Student: The binder covers a largely helical, acidic surface of an ASCH domain-containing protein, including a hydrophobic patch.

The target is: MLIKLEVLEKIKSGEITLQFRRWRRRTVKAGGTLKTKVGVLQIGAITPIRAEDVTDTDARRAGFRDVADFLVWLDTMKQGELDRIEVSYKGE

The starting minibinder is: NNQQEEEEFRRFLLALLIVARMIIRLIRAHIANGGRGEREFRRRVRRYIRLGRNITRRYLAARRAQQ

Tutor: Two binder helices meet that surface. All structures and outcomes here are computed predictions, with no measurements behind them. Each mutant edits the baseline, the best binder so far, and is compared with it.

Student: In binder helix 2, L51 rests against target V67 and L71. Is L51R a gain, a loss or neutral for binding?

Tutor: A predicted loss. Arginine hydrogen-bonds to the target backbone at A51, E52 and V54 but leaves L71. Those bonds probably cannot repay putting a charge in a hydrophobic spot.

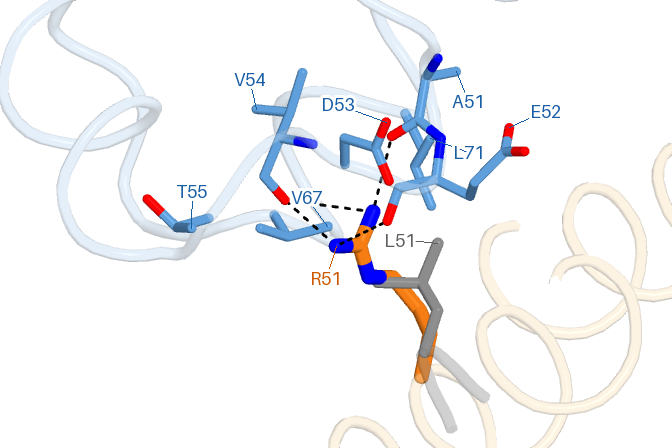
L51R near target E52, V67 and L71, with the old side chain gray, the new one orange and target residues blue. These views use one predicted model apiece and draw its polar contacts as dashes; the text follows the consensus of the predictions, so the two can differ.

Student: Binder R43 sits near the like-charged target R50. Does R43P strengthen or weaken the complex?

Tutor: It weakens the modelled complex. Proline makes no lasting contact, and likely disturbs helix 2 enough to outweigh any relief from repulsion.

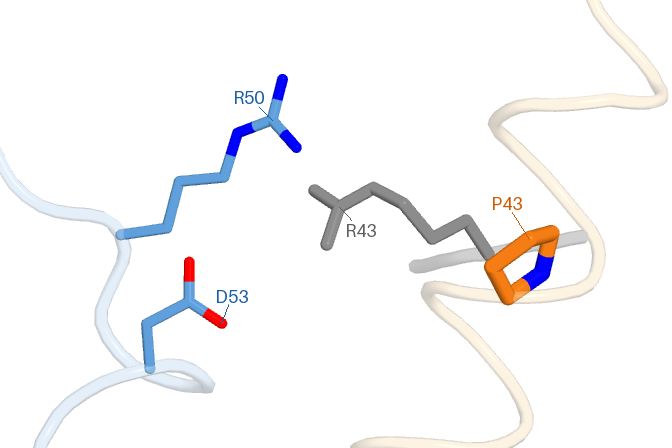
R43P near target R50 and D53.

Student: Binder R21, R44 and R47 form salt bridges with target D75, E52 and D53, respectively. Quick check on R21V, R44Q and R47A together: gain, loss or wash?

Tutor: A computed loss. Valine loses contact, glutamine hydrogen-bonds to target E52, and alanine touches only E52. The missing salt bridges probably matter, though their shares cannot be separated.

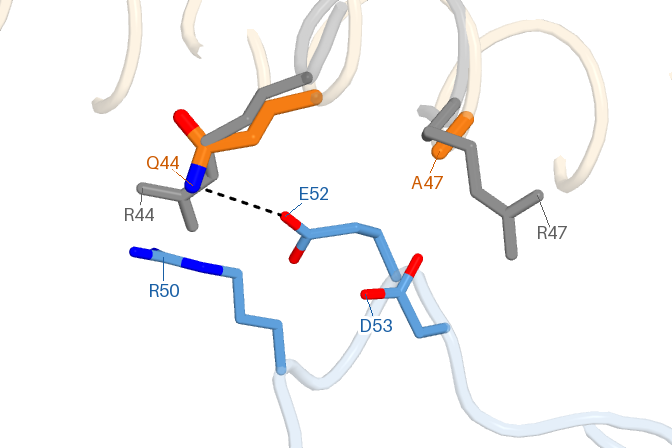
R44Q and R47A near target R50, E52 and D53.

Student: In helix 2, R58 lies against target D56 in a salt bridge. Is R58K beneficial, detrimental or neutral?

Tutor: Beneficial, by prediction, so it enters the baseline. Lysine keeps the same contacts, which leaves the improvement unexplained.

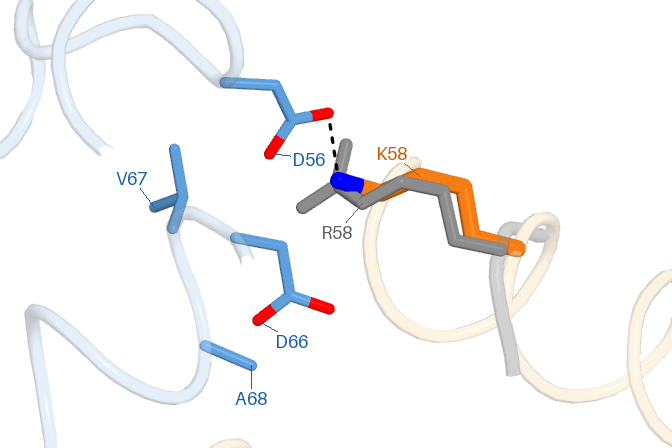
R58K near target D56 and D66.

Student: Binder R44 leans on target R50 while pairing with E52. How would you label R44W for binding?

Tutor: A large predicted loss. The binder cannot be placed reliably, so new contacts are unknown. Tryptophan cannot form the salt bridge and may be too bulky.

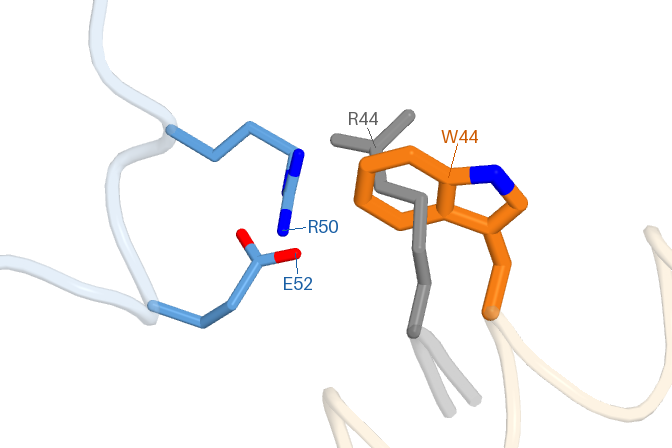
R44W near target R50 and E52.

Student: In helix 1, R11 pairs with target D69 and A15 touches target A68, while helix 2's R47 pairs with target D53. Do R11K, A15G and R47F strengthen or weaken the complex?

Tutor: They are expected to weaken it greatly. All those contacts disappear, although phenylalanine still touches target E52. Elsewhere, salt bridges rearrange and binder M22 and L51 leave target L71. Glycine may also loosen the helix, but no edit can be singled out.

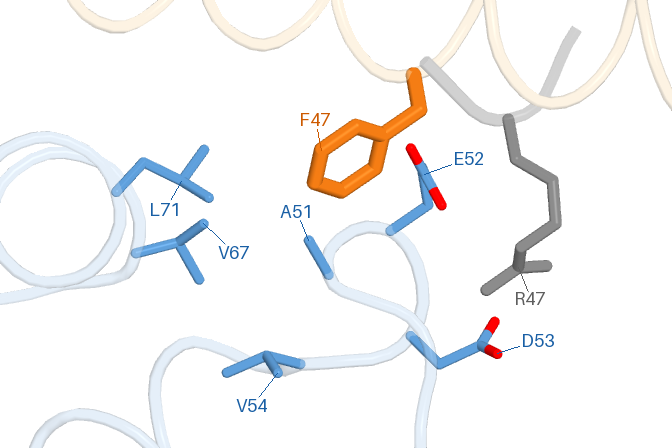
R47F near target E52 and D53.

Student: Binder I18, in helix 1, nestles against target L71, V72 and D75, while binder R11 and R44 pair with target D69 and E52. R11H, I18H and R44W: gain, loss or wash?

Tutor: A heavy computed loss, with no dependable bound arrangement. R44W does that alone, so this says little about the histidines.

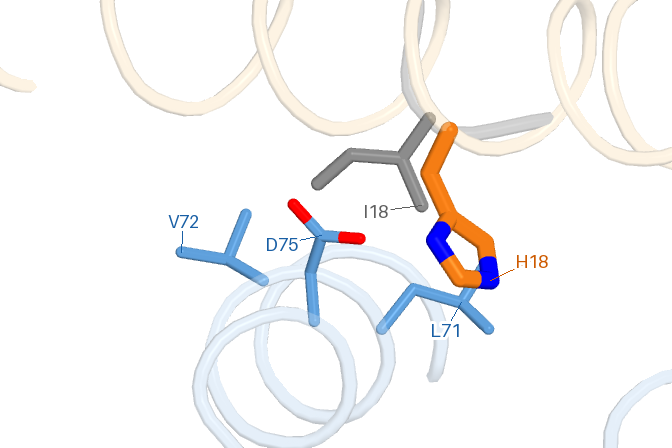
I18H near target L71, V72 and D75.

Student: Binder R11 pairs with target D69, while binder V19 and R25 only graze target L71 and Q79. Choose one label for R11Y, V19W and R25Y.

Tutor: Strongly detrimental in the prediction. Binder Y11 hydrogen-bonds to target D69 and touches V72, but the other new rings find no steady partner. Losing the bridges from binder R11 and, indirectly, E8 may contribute.

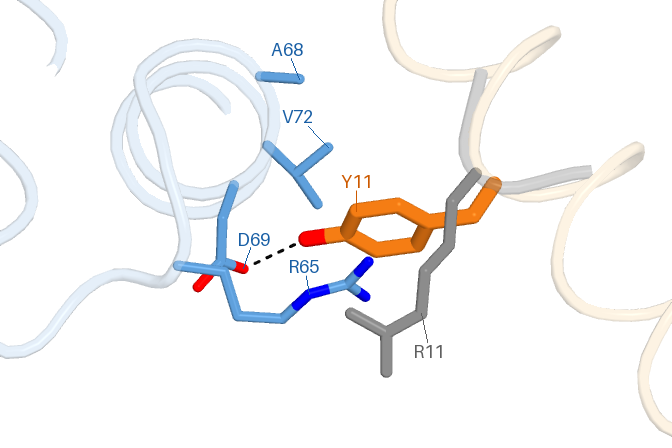
R11Y near target R65, D69 and V72.

Student: Binder L17 has no regular contact, M22 touches target L71, and binder K58 pairs with target D56. Are L17R, M22H and K58S a gain, a loss or neutral?

Tutor: A predicted loss. Arginine and histidine do not engage, serine only brushes target D56, and binder I18 slips off target L71. Both lost packing and lost charge pairing are plausible causes.

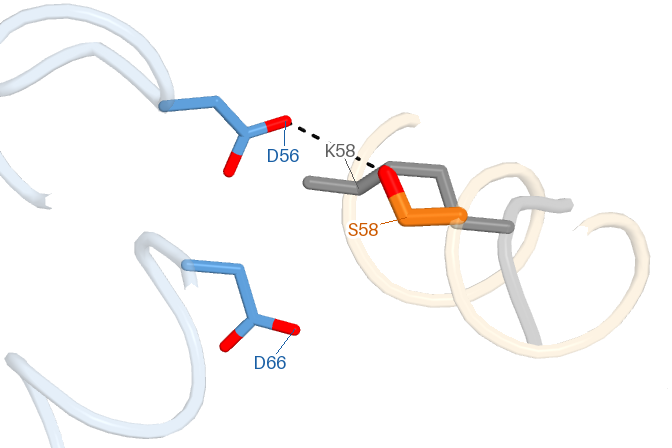
K58S near target D56 and D66.

Student: Binder M22 touches target L71, binder R44 contacts target R50 and E52, and binder Y48 hydrogen-bonds to that E52. Do M22Y, R44Y and Y48N strengthen or weaken the complex?

Tutor: They strengthen it in the model, and all join the baseline. Binder Y22 spans target A51 and L71, binder Y44 rests on target R50, and asparagine keeps the hydrogen bond. Binder positions 40 and 44 lose their salt bridges. Broader packing at 22 might compensate, but the gain belongs to the combination.

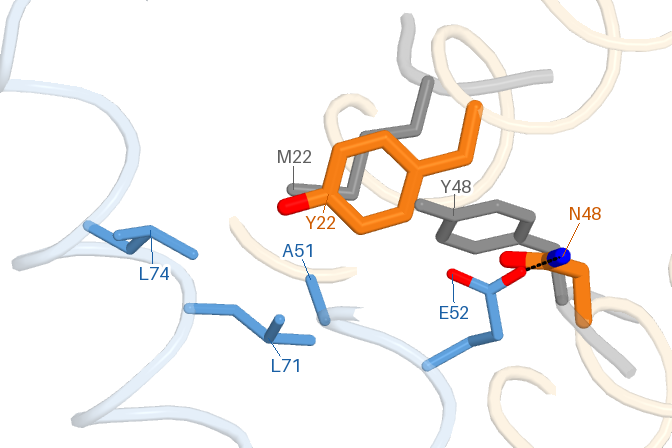
M22Y and Y48N near target A51, E52 and L71.

Student: In helix 1, L14 and L26 skim target V72 and R50, and binder R21 pairs with target D75. Quick check on L14F, R21D and L26V?

Tutor: A large computed loss. Phenylalanine settles against target V72 and valine still skims R50, but aspartate makes no contact. Reversing the charge facing target D75 is the likeliest cause, though it is not isolated.

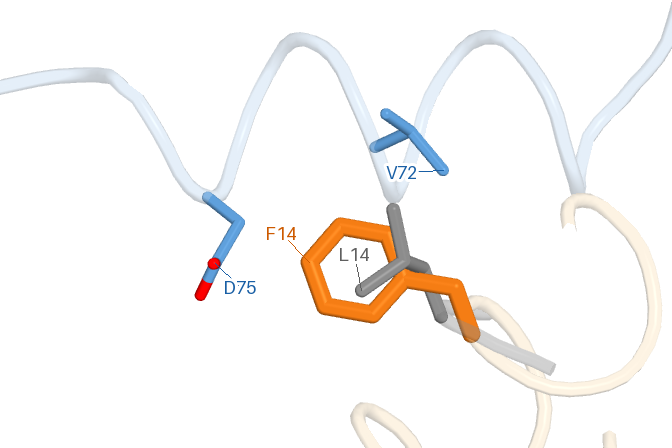
L14F near target V72 and D75.

Student: Binder N48 hydrogen-bonds to target E52. Is N48R beneficial, detrimental or neutral?

Tutor: Detrimental, as modelled. Arginine gains a salt bridge to target E52 but approaches R50, where repulsion may outweigh that benefit.

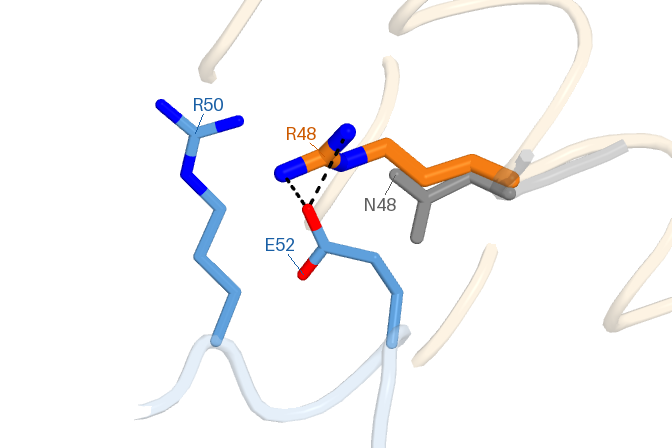
N48R near target R50 and E52.

Student: In helix 2, I55 sits on target A68. What binding label does I55F get?

Tutor: Neutral, by prediction, so isoleucine stays. The ring also reaches target V67 and L71, and neighboring contacts shift, apparently without net benefit.

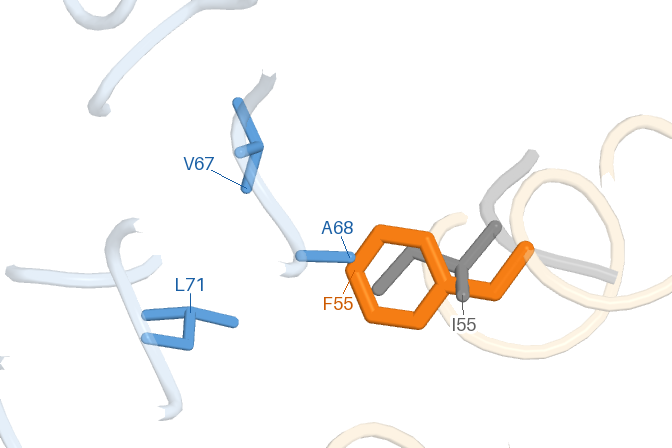
I55F near target V67, A68 and L71.

Student: Binder R47 pairs with target D53. Does R47K strengthen or weaken the complex?

Tutor: It is expected to do neither, and arginine stays. Lysine keeps the bridge and lies along target E52 and D53, suggesting either positive side chain serves.

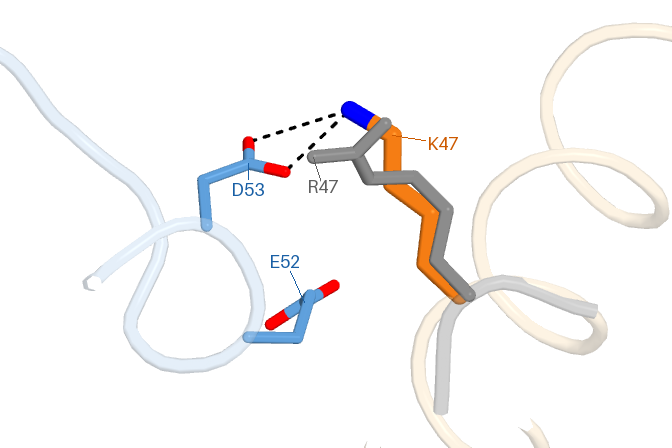
R47K near target E52 and D53.

Student: Binder I18 fits against target L71, V72 and D75. I18T: gain, loss or wash?

Tutor: A large predicted loss. Threonine only grazes target L71 and D75 and misses V72. It is probably too small and polar to cover this patch.

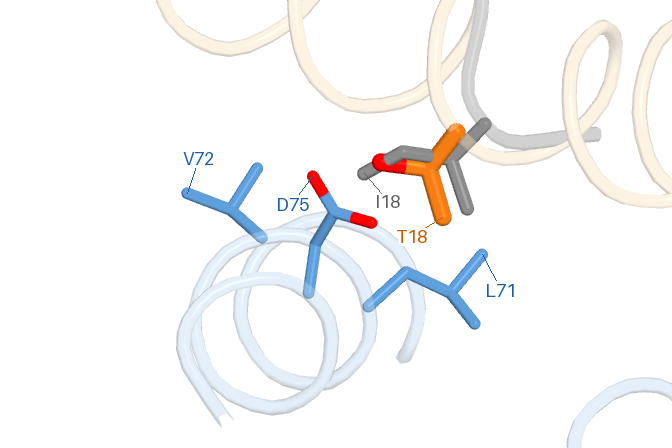
I18T near target L71, V72 and D75.

Student: In this baseline, R11 only brushes target R65, D69 and V72. Choose a label for R11K.

Tutor: Neutral in the model, and not carried forward. Lysine lightly touches target D69 and V72, so the same charge in a loose position likely changes little.

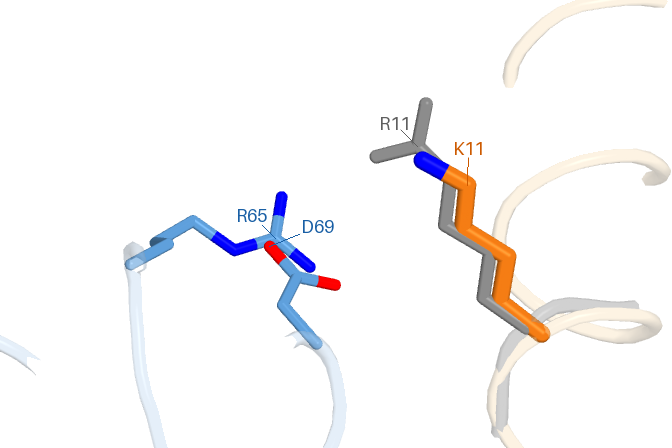
R11K near target R65 and D69.

Student: Early in helix 1, E8 forms a salt bridge with target R65. Is E8D a gain, a loss or neutral?

Tutor: Predicted neutral, so glutamate remains. The shorter acid still makes the bridge, which seems sufficient.

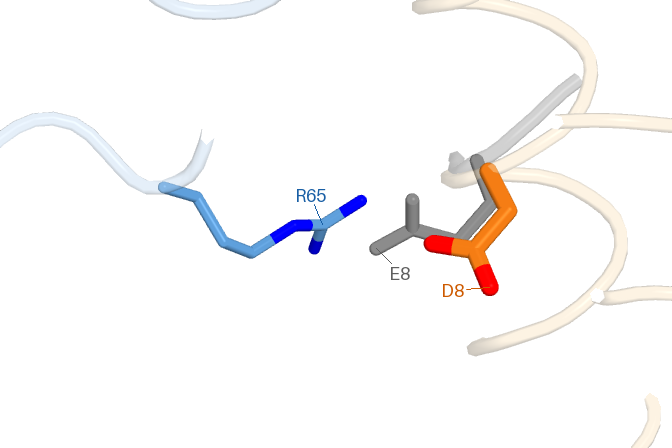
E8D near target R65.

Student: Binder Y44 rests on target R50. Does Y44R strengthen or weaken the complex?

Tutor: It strengthens the computed complex and joins the baseline. Arginine regains the bridge to target E52, and binder E40 pairs with target R50 again. These likely outweigh the nearby like charge and binder N48's lost hydrogen bond. The earlier triple edit thus seems to gain despite R44Y.

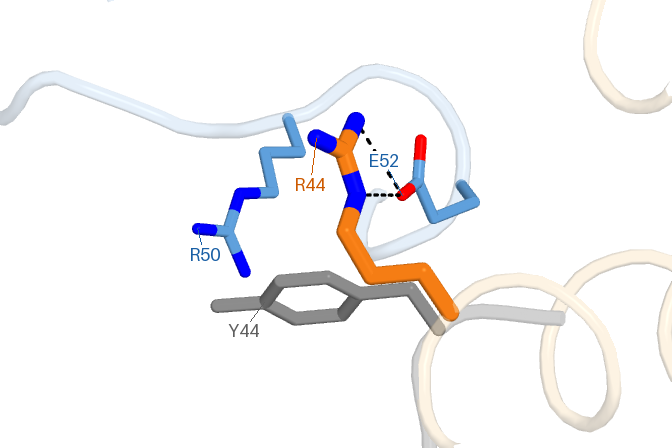
Y44R near target R50 and E52.

Student: Which design is best overall?

Tutor: That mutant, which differs from the start by M22Y, Y48N and R58K. It ranks far above the start, with a confidently predicted interface.

Its sequence is: NNQQEEEEFRRFLLALLIVARYIIRLIRAHIANGGRGEREFRRRVRRNIRLGRNITRKYLAARRAQQ

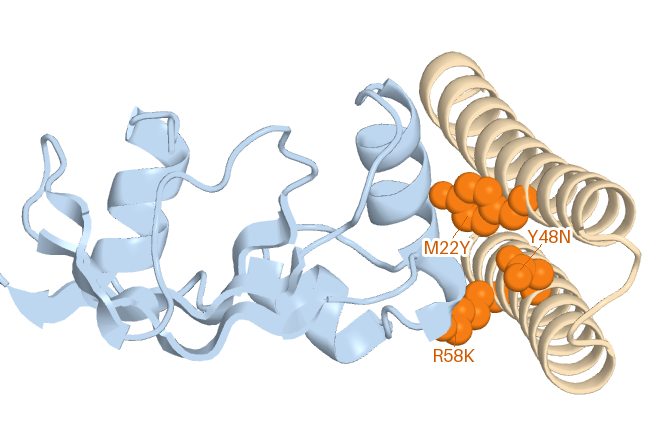
The whole final complex, with the target pale blue, the binder pale orange and side chains that differ from the start as orange spheres.

Student: What does this target want from a binder?

Tutor: The predictions favor a hydrophobic center bordered by matched charges. Binder I18 is the clearest anchor, on target L71 and V72, with binder L14, A15, Y22 and I55 extending the packing. Binder position 51 prefers leucine to arginine, and Y22 and N48 are supported only as a pair.

Around that center, they favor positive side chains at binder 21, 44, 47 and 58, facing target D75, E52, D53 and D56, with arginine best at 44 and lysine at 58 among those tried. Acids at binder 8 and 40 meet target R65 and R50. Conservative edits at binder 8, 11 and 47 are tolerated, as is phenylalanine at 55.

The predictions argue against a small polar residue at binder 18, proline within helix 2, tryptophan at 44, arginine at 48 and, less certainly, an acid at 21.